# Editing a minibinder against a DUF4142 protein

The target is a DUF4142 domain-containing protein from Flavobacteriales.

Target sequence: MKSIGLLIFIFLFLTSCTGETAIDYNDTIIKPQLKIVEQMDSIFIPENSYATIQKHRKKLVETAESGLEETQILSDFQGNETFKKSAVDYFTYVKTYFGETPGIDSILYKFNSPERLKSLSEGVYKDTQGHFNRFLELENNLLSEQQKFAVEFNLKLDYRQLETP

Starting binder: RRLLASADGDDDDDDDDAYDRRRAIFSVVLSIFSTLMSKAMSNDDDDDSDEIYEAAFEIFQIFLALFRLR

In silico complex, binder last:
């Protein structure tokens, strides 16, 4: 003897979660990514002191670590595997390059003004350019996967910072 | 890039073209930066290298500004 009310109740639960879950899934990935963009801006403000650069770089690494941990907890979302994977690759790269590169704060400091650029060696600047290219590739892939996710799950994206009226 | 919770994602086609253009723009900007740095480093003579480093720095700032798009 089984209750039809229980079956209807379970069905209602299943149908009511989909939209908010997709929004929460996207926001888990994108909120730390937006902070990373803001923190990158802060690092590269012209004429920043070494101490200021180091402070912002450490915060950037902390944000990437948090974003990576939160993203790794996510399952694949309703057959979409690639949004999560692109986010993991992005956060892993930010954490690793900015957190584990020897002399990273000295390198960042040298990109802070035309005068300091003169102190870059050819090897250092070419290596750094390779990392900028790789970071750019990962960011573009993440944003492309976000767009595909938004189309697939009917989300509206705002491509600016949070709108304040 | 911030996602707003919305029920209507009605944009359609051409998203791949937009990302291809963004990637191409970034690639051009970095290529210009690399060319200017190479030129500045090759001109150890002092007369023109300061101006070349200033141009390279401006190109790098443009590169950073592009991260705020999409």
């Amino acid at each position: 003897m089984k209750s039809i009310g229980l079956l209807i109740f379970i069905f209602l639960f299943l149908t009511s979660c989909t939209g908010e879950t997709a929004i929460d899934y996207n926001d888990t990935i994108i909120k730390p990514q937006l902070k990373i963009v803001e923190q990158m801006d802060s690092i590269f403000i012209p004429e920043n002191s070494y101490a200021t650069i180091q402070k912002h770089r450490k915060k950037l690494v902390e944000t990437a670590e948090s974003g990576l941990e939160e993203t790794q907890i996510l399952s694949d979302f309703q057959g979409n595997e690639t949004f999560k994977k692109s986010a993991v690759d992005y956060f892993t790269y930010v954490k690793t390059y900015f957190g584990e590169t020897p002399g990273i704060d000295s390198i960042l400091y040298k990109f802070n003004s035309p005068e300091r650029l003169k102190s870059l060696s050819e090897g250092v600047y070419k290596d750094t350019q390779g990392h900028f290219n790789r970071f750019l590739e990962l960011e573009n892939n993440l944003l492309s996967e976000q767009q595909k996710f938004a189309v697939e799950f009917n989300l509206k994206l705002d491509y600016r910072q949070l709108e304040t009226p | 890039r911030r996602l707003l919770a919305s029920a209507d994602g009605d944009d359609d086609d051409d998203d791949d073209d937009a990302y291809d253009r963004r990637r191409a723009i970034f690639s051009v900007v970095l290529s210009i930066f690399s060319t200017l740095m190479s030129k500045a480093m090759s001109n150890d003579d002092d007369d023109d290298s300061d101006e070349i480093y200033e141009a390279a720095f401006e190109i790098f700032q443009i590169f950073l500004a592009l991260f705020r798009l999409r």

All structures and binding changes here came from a computer model judging predicted interfaces, and none was measured.

1. The first step combined L30S and Y53D. The binder's L30, in helix 1, touched the target's Q129 and N133, while Y53, in helix 2, lay against the target's L117 and K118. Predicted affinity was far lower, and the starting design stayed. No reliable pose emerged. Replacing two large side chains with small polar ones probably removed too much packing, though either edit could have been responsible.

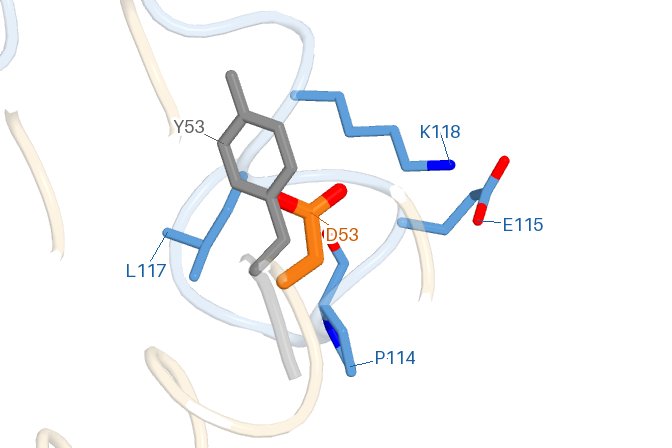
Y53D near the target's P114, L117 and K118, with the variant laid onto the earlier pose (old side chain gray, new orange, target residues blue). The close-ups each come from a single predicted structure, whose polar contacts are dashed; the text counts only contacts that most of the models share.

2. Next came L3G and L64I. L3, in the binder's N-terminal loop, contacted the target's N26, L155 and L157, and L64 in helix 2 met the target's F44. The pair came out ahead in the prediction and became the best design so far. Glycine only grazed the target, while isoleucine kept the F44 contact. The binder's Q61 gained a hydrogen bond to that residue's backbone, and its R70 one to the target's Q33. A freer loop or a better-seated helix could explain the gain.

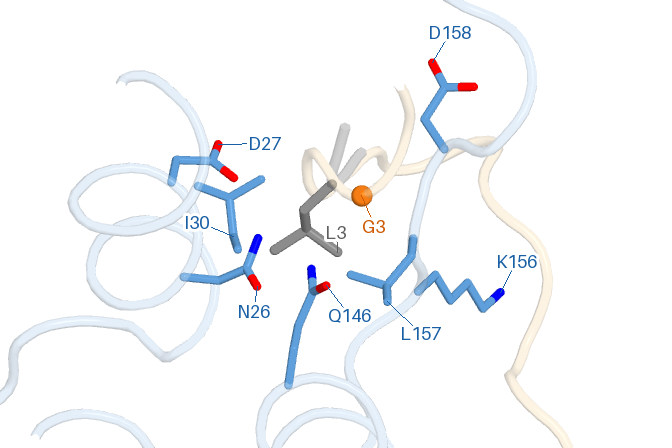
L3G beside the target's N26, I30, L157 and D158.

3. Y19Q and M41F both changed helix 1. Y19 had rested on the target's L143, S144 and Q147, and M41 on its L120, E122 and Y125. Predicted affinity increased, and both edits were carried forward into the new best design so far. Glutamine hydrogen-bonded to the backbone of target L143, while phenylalanine lay against target S121, E122 and Y125. A polar partner for exposed backbone and a rigid ring beside a tyrosine were both plausible contributors.

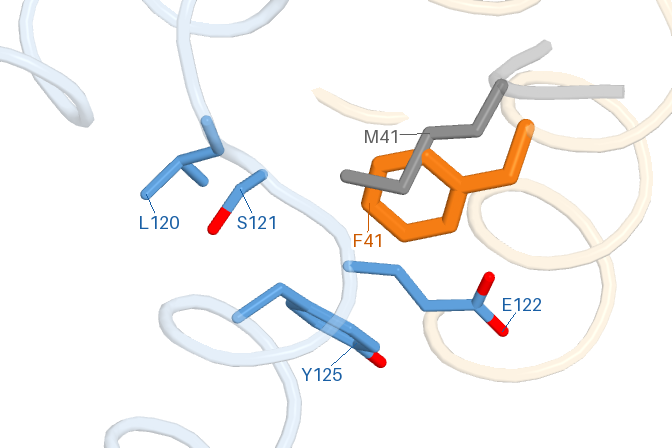
M41F with the target's L120, S121, E122 and Y125.

4. This step paired A5V with F57H. A5, in the N-terminal loop, touched the target's L155, and F57 in helix 2 sat among the target's P46, N112, S113, P114 and L117. The prediction was about level with the best design so far, so neither edit was kept. Valine also reached target I23 and N26. Histidine retained the ring's neighbors and hydrogen-bonded to the backbone of target F111, N112 and S113, perhaps offsetting the cost of burying a more polar ring.

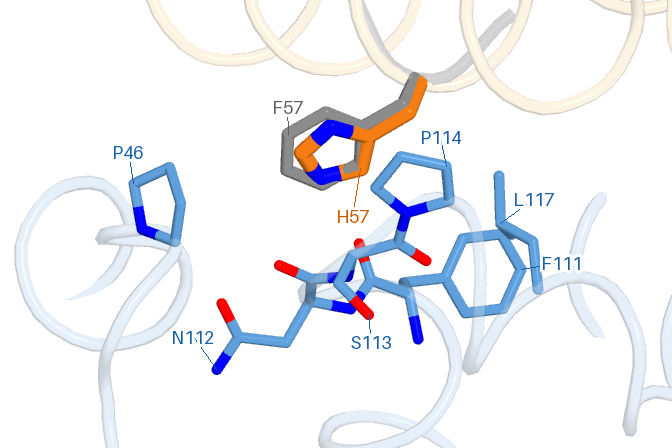
F57H among the target's P46, F111, N112, S113, P114 and L117.

5. F57H, at the same site by the target's P114, was then joined by D10L, replacing a loop aspartate that brushed the target's K156. This was a poorer predicted binder and was dropped. The pose shifted, and leucine only skimmed target Y159. Histidine made much the same contacts as before, so suspicion fell on exchanging a charge for a largely unburied hydrophobic group at position 10.

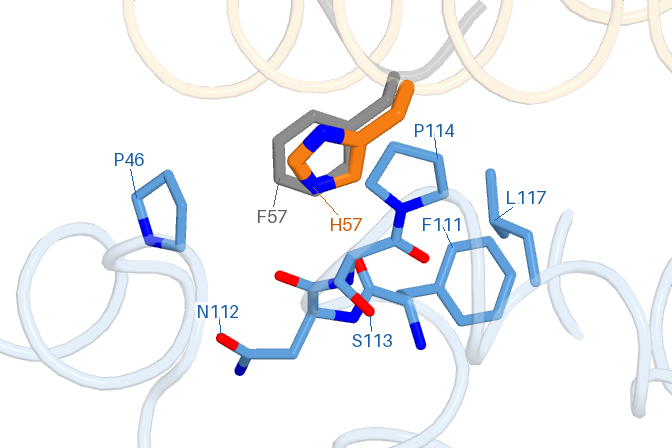
F57H beside the target's N112, S113 and P114.

6. R2F accompanied F57H next. The binder's R2 had made only glancing contact with the target's L34, while F57 occupied its site by P114. Predicted affinity hardly moved, and the pair was set aside. The new phenylalanine met target L34, R160, Q161 and L162, while histidine bonded to the N112 backbone but lost P46 and L117. Gains and losses may have canceled.

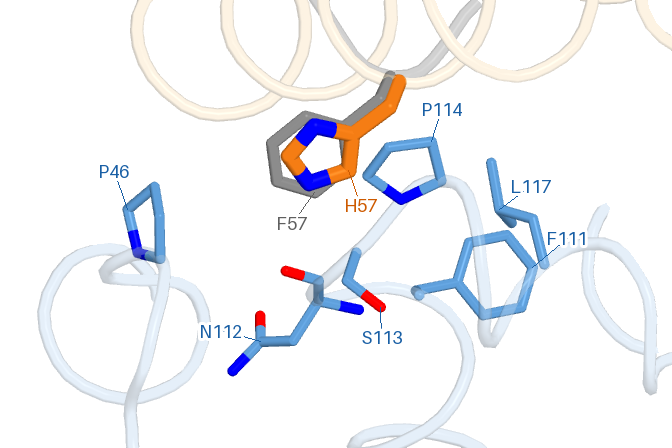
F57H with the target's P46, N112, P114 and L117.

7. Here F57H, again beside the target's P114, came with D12P, at the start of helix 1, where aspartate touched the target's V151. The variant came out neither ahead nor behind in the prediction and was not adopted. Residue 12 now contacted target A150 and V151 and made a backbone hydrogen bond to Q147, and histidine again bonded to target backbone. Proline often fits a helix's first turn, which may explain its tolerance.

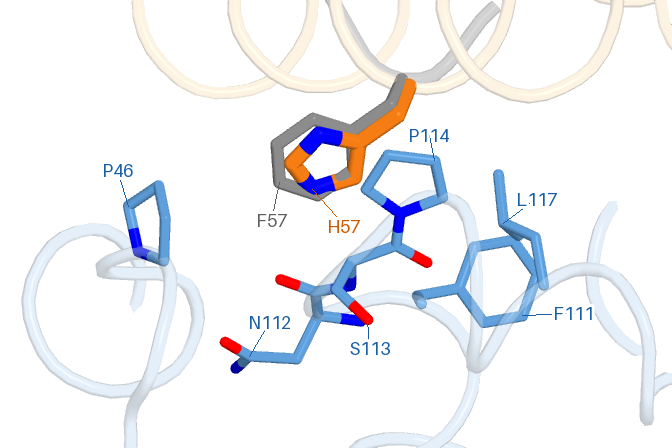
F57H near the target's F111, N112, S113 and P114.

8. R23L and F57L put a leucine in each helix. R23 had leaned on the target's N140 and hydrogen-bonded to its backbone, and F57 had spanned the target's P46 and the stretch around P114. The change was computed to be unfavorable and was discarded. L23 still touched N140, without the bond, and L57 traded target P46 and N112 for F111. A hydrophobic residue at 23 may have suited its polar surroundings poorly, though the edits were not separated.

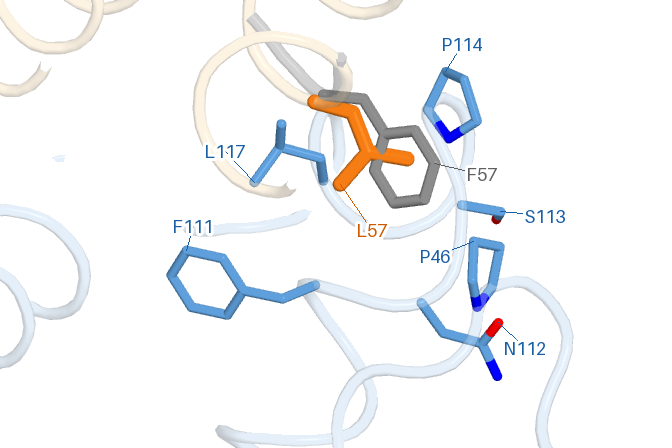
F57L among the target's P46, F111, P114 and L117.

9. A7H and A56W enlarged two alanines. A7, in the N-terminal loop, had no lasting target contact, and A56 in helix 2 just reached the target's L117. The design fell far behind in the prediction and was rejected. Histidine grazed target I23, while tryptophan pressed against target F111, L117 and Y125. The binder's F33 and M37 already covered those residues, so crowding was a plausible cause, although the contacts alone did not explain the drop.

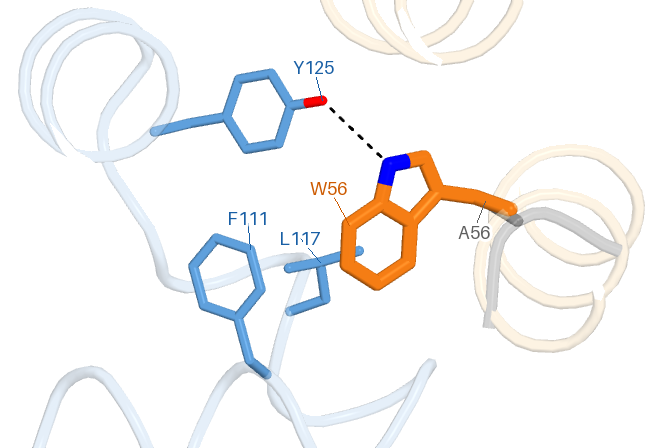
A56W against the target's F111, L117 and Y125.

10. In the step with D12E and R70I, the outgoing aspartate touched the target's V151, and the C-terminal arginine met the target's L34 and Y159 and hydrogen-bonded to its Q33. Predicted affinity was essentially unchanged, so the best design so far stood. The longer glutamate added target A150, L157 and a hydrogen bond to Y159, whereas isoleucine found no steady partner. Either the edits balanced or neither site mattered much.

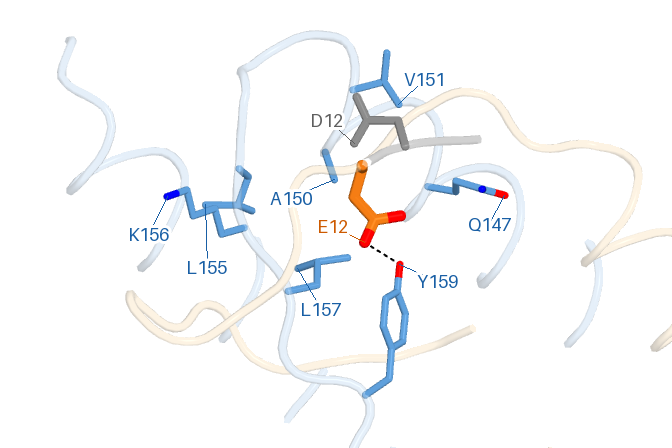
D12E with the target's A150, V151, L157 and Y159.

11. D16L and F67Y followed. D16 in helix 1 lightly touched the target's Q147, and F67 in helix 2 lay on the target's F135, L136 and E139. Predicted affinity decreased, and both edits were dropped. Leucine still only brushed Q147. Tyrosine added target V37 and M40 and hydrogen-bonded to E139, but the pose shifted and the binder's R22 lost its salt bridge to that glutamate. The hydroxyl may have displaced a more useful partner.

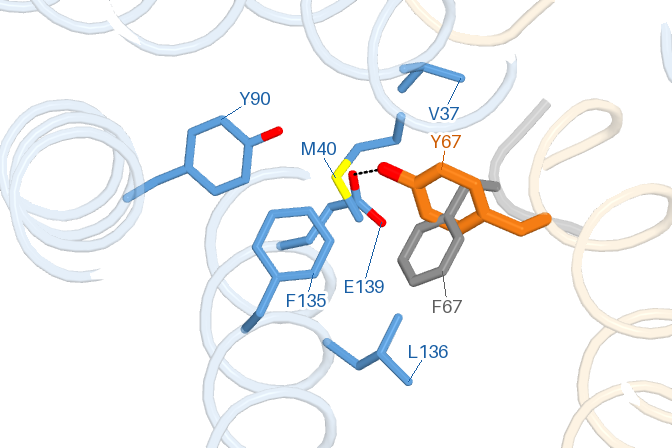
F67Y among the target's V37, M40, F135, L136 and E139.

12. R2Y replaced the loop arginine that skimmed the target's L34, and F63T replaced a helix 2 ring resting on the target's F132. The result was a poorer predicted binder and was not kept. Tyrosine settled among target I30, Q33, E139, L143 and Q146, while threonine lost touch with the target. The binder's R22 again gave up its salt bridge to E139. That loss, or the missing ring at 63, could account for the decline.

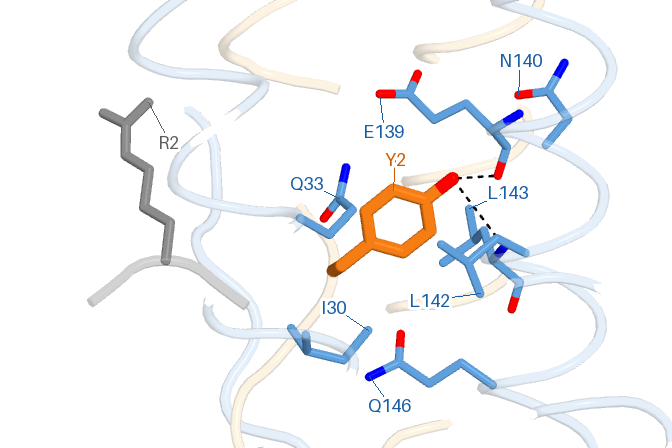
R2Y near the target's I30, Q33, E139, L143 and Q146, with the old binder laid onto the new pose.

13. R2Q changed the same arginine by the target's L34, while E54R reversed a helix 2 charge next to the target's P114. The pair was computed to be about neutral and was left out. Glutamine touched target R160 and Q161, bonding to the R160 backbone, and R54 still met P114. Proline is uncharged, so that contact probably relied on side-chain carbons, which both residues offer.

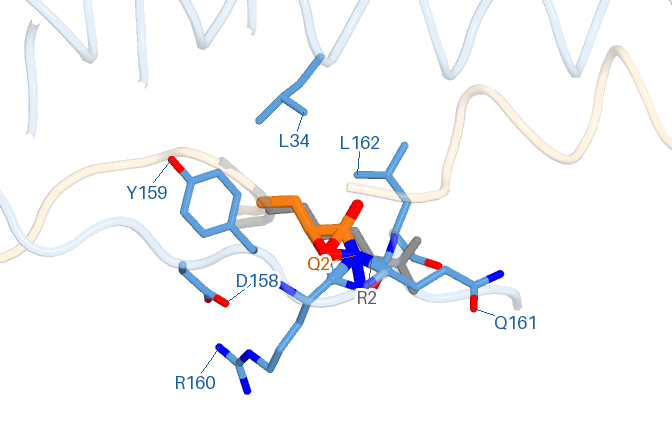
R2Q beside the target's L34, R160 and Q161.

14. D14I altered a helix 1 residue with no regular target contact, and R70L removed the arginine meeting the target's Q33, L34 and Y159. The prediction stayed about even, and neither edit was retained. Isoleucine reached target Q147 as the binder's D15 left it, and Q19 lost its backbone bond to the target. Leucine made no lasting contact, again suggesting that the terminal arginine was dispensable.

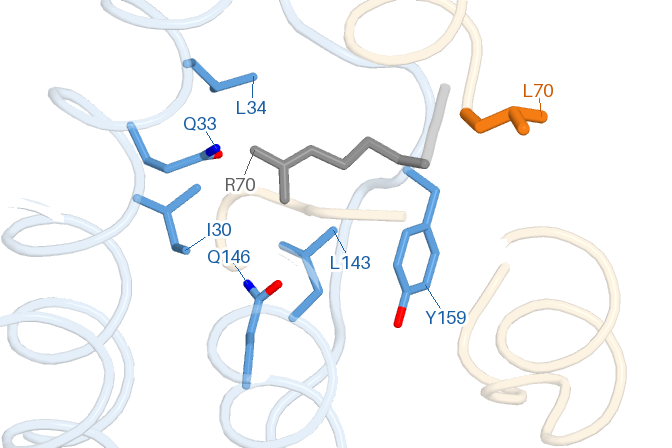
R70L near the target's Q33, L34 and Y159.

15. F33S and I64V shortened a side chain in each helix. The binder's F33 had lain against the target's F111 and Y125, and I64 against the target's F44. Predicted affinity dropped sharply, and the variant was discarded. It could not be placed on the target with confidence. Losing a whole ring from an aromatic cluster seemed the likelier cause, but valine's missing carbon may also have counted.

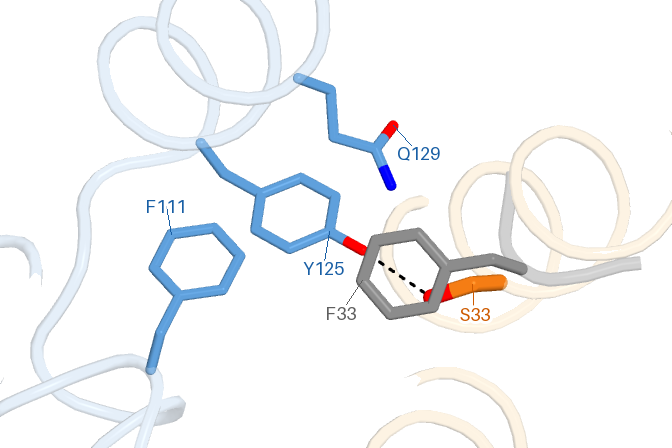
F33S with the target's F111, Y125 and Q129.

16. L4I was tried with F33Y. The binder's L4, in the loop, grazed the target's K156 and L157, and its F33 contacted the target's F111 and Y125. Predicted affinity held roughly steady, and the edits were not carried on. I4 touched target L34 and paired its backbone with D158. Tyrosine kept Y125 but lost F111, which suggested that a ring at 33 mattered more than its exact contacts.

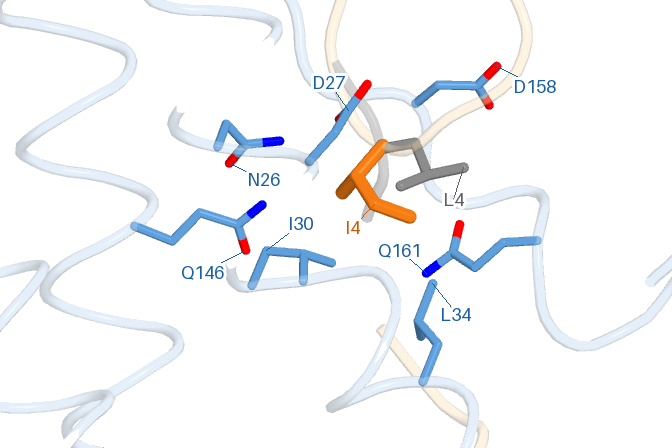
L4I near the target's L34, D158 and Q161.

17. D11Q and D14I removed two negative charges around the start of helix 1. D11 had formed a salt bridge with the target's R160, while D14 had no steady partner. The variant was a comparable predicted binder and was passed over. Glutamine only brushed target L155, K156 and L157, and isoleucine met V151. The salt bridge, probably exposed to water, appeared to be worth little.

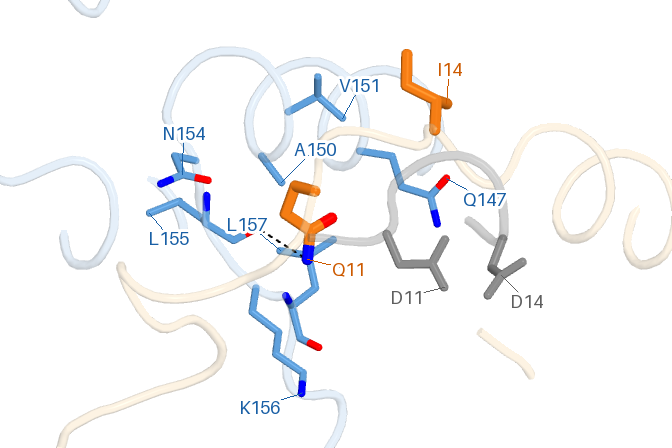
D11Q and D14I near the target's V151, L155, K156 and L157, with the old binder laid onto the new pose.

18. R23K came with F57L, changing the arginine bonded to the target's N140 backbone and the ring beside the target's P114. No clear difference appeared in predicted affinity, and the best design so far remained. Lysine touched N140 without the hydrogen bond, and leucine met target F111, S113 and P114. Since F57L plus R23L had come out behind, position 23 seemed to prefer a charged, polar side chain, with or without that bond.

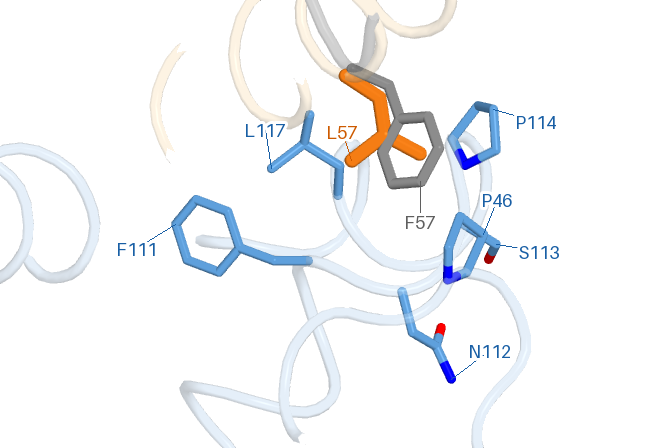
F57L beside the target's F111, S113 and P114.

19. D11S replaced the loop aspartate paired with the target's R160, and D15P replaced the helix 1 aspartate touching the target's Q147. Together they left predicted affinity much as it was and were not adopted. Serine had no stable contact, while proline still met Q147. Once more, the salt bridge looked expendable.

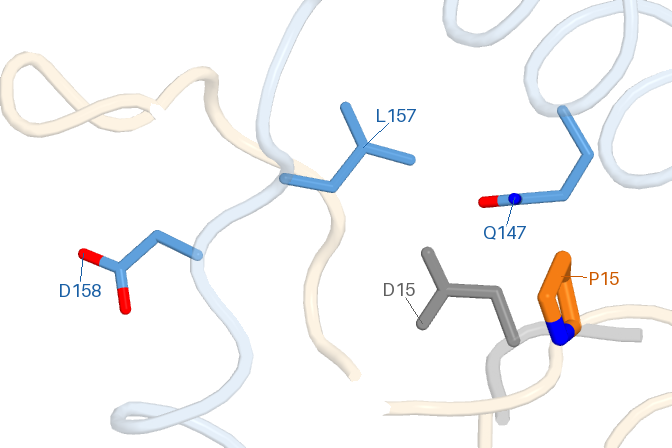
D15P with the target's Q147, L157 and D158.

The best design overall came from step 3 and carried L3G, Y19Q, M41F and L64I. It was a far better predicted binder than the start, with a confidently modelled interface.

Final binder: RRGLASADGDDDDDDDDAQDRRRAIFSVVLSIFSTLMSKAFSNDDDDDSDEIYEAAFEIFQIFIALFRLR

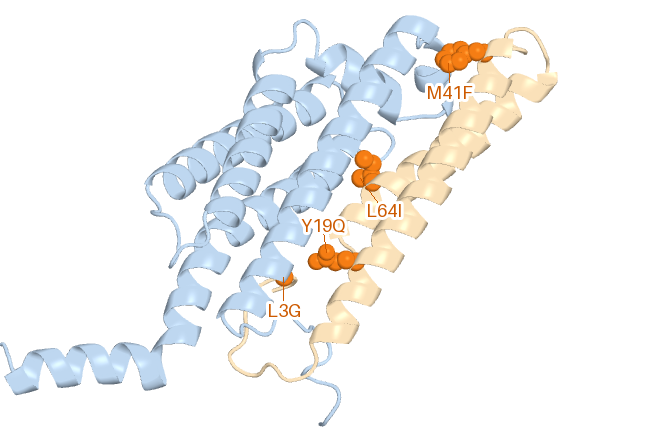
The final complex, with the target pale blue, the binder pale orange and side chains that differ from the start as orange spheres.

The predictions favored large hydrophobic side chains across the target's nonpolar face. The binder's F33, M37, F41 and Y53 covered the target's F111, L117 and Y125, while its F26, F60, F63, I64 and F67 covered the target's F44, F132, F135 and L136. Binder position 33 accepted either phenylalanine or tyrosine, and 57 tolerated histidine or leucine in place of phenylalanine.

Beside the target's E139, N140 and L143, the favored pattern was polar: binder Q19, R22 with its salt bridge, and arginine or lysine at 23. Glycine at 3 belonged to a favored pair, while binder positions 2, 11, 12, 14, 54 and 70 tolerated varied chemistry.

Because edits came in pairs, the warnings are tentative. The predictions argued against small polar residues at binder positions 30, 33, 53 and 63, tryptophan at 56, tyrosine at 67, and leucine at 10, 16 or 23. Extra contacts alone did not guarantee higher predicted affinity.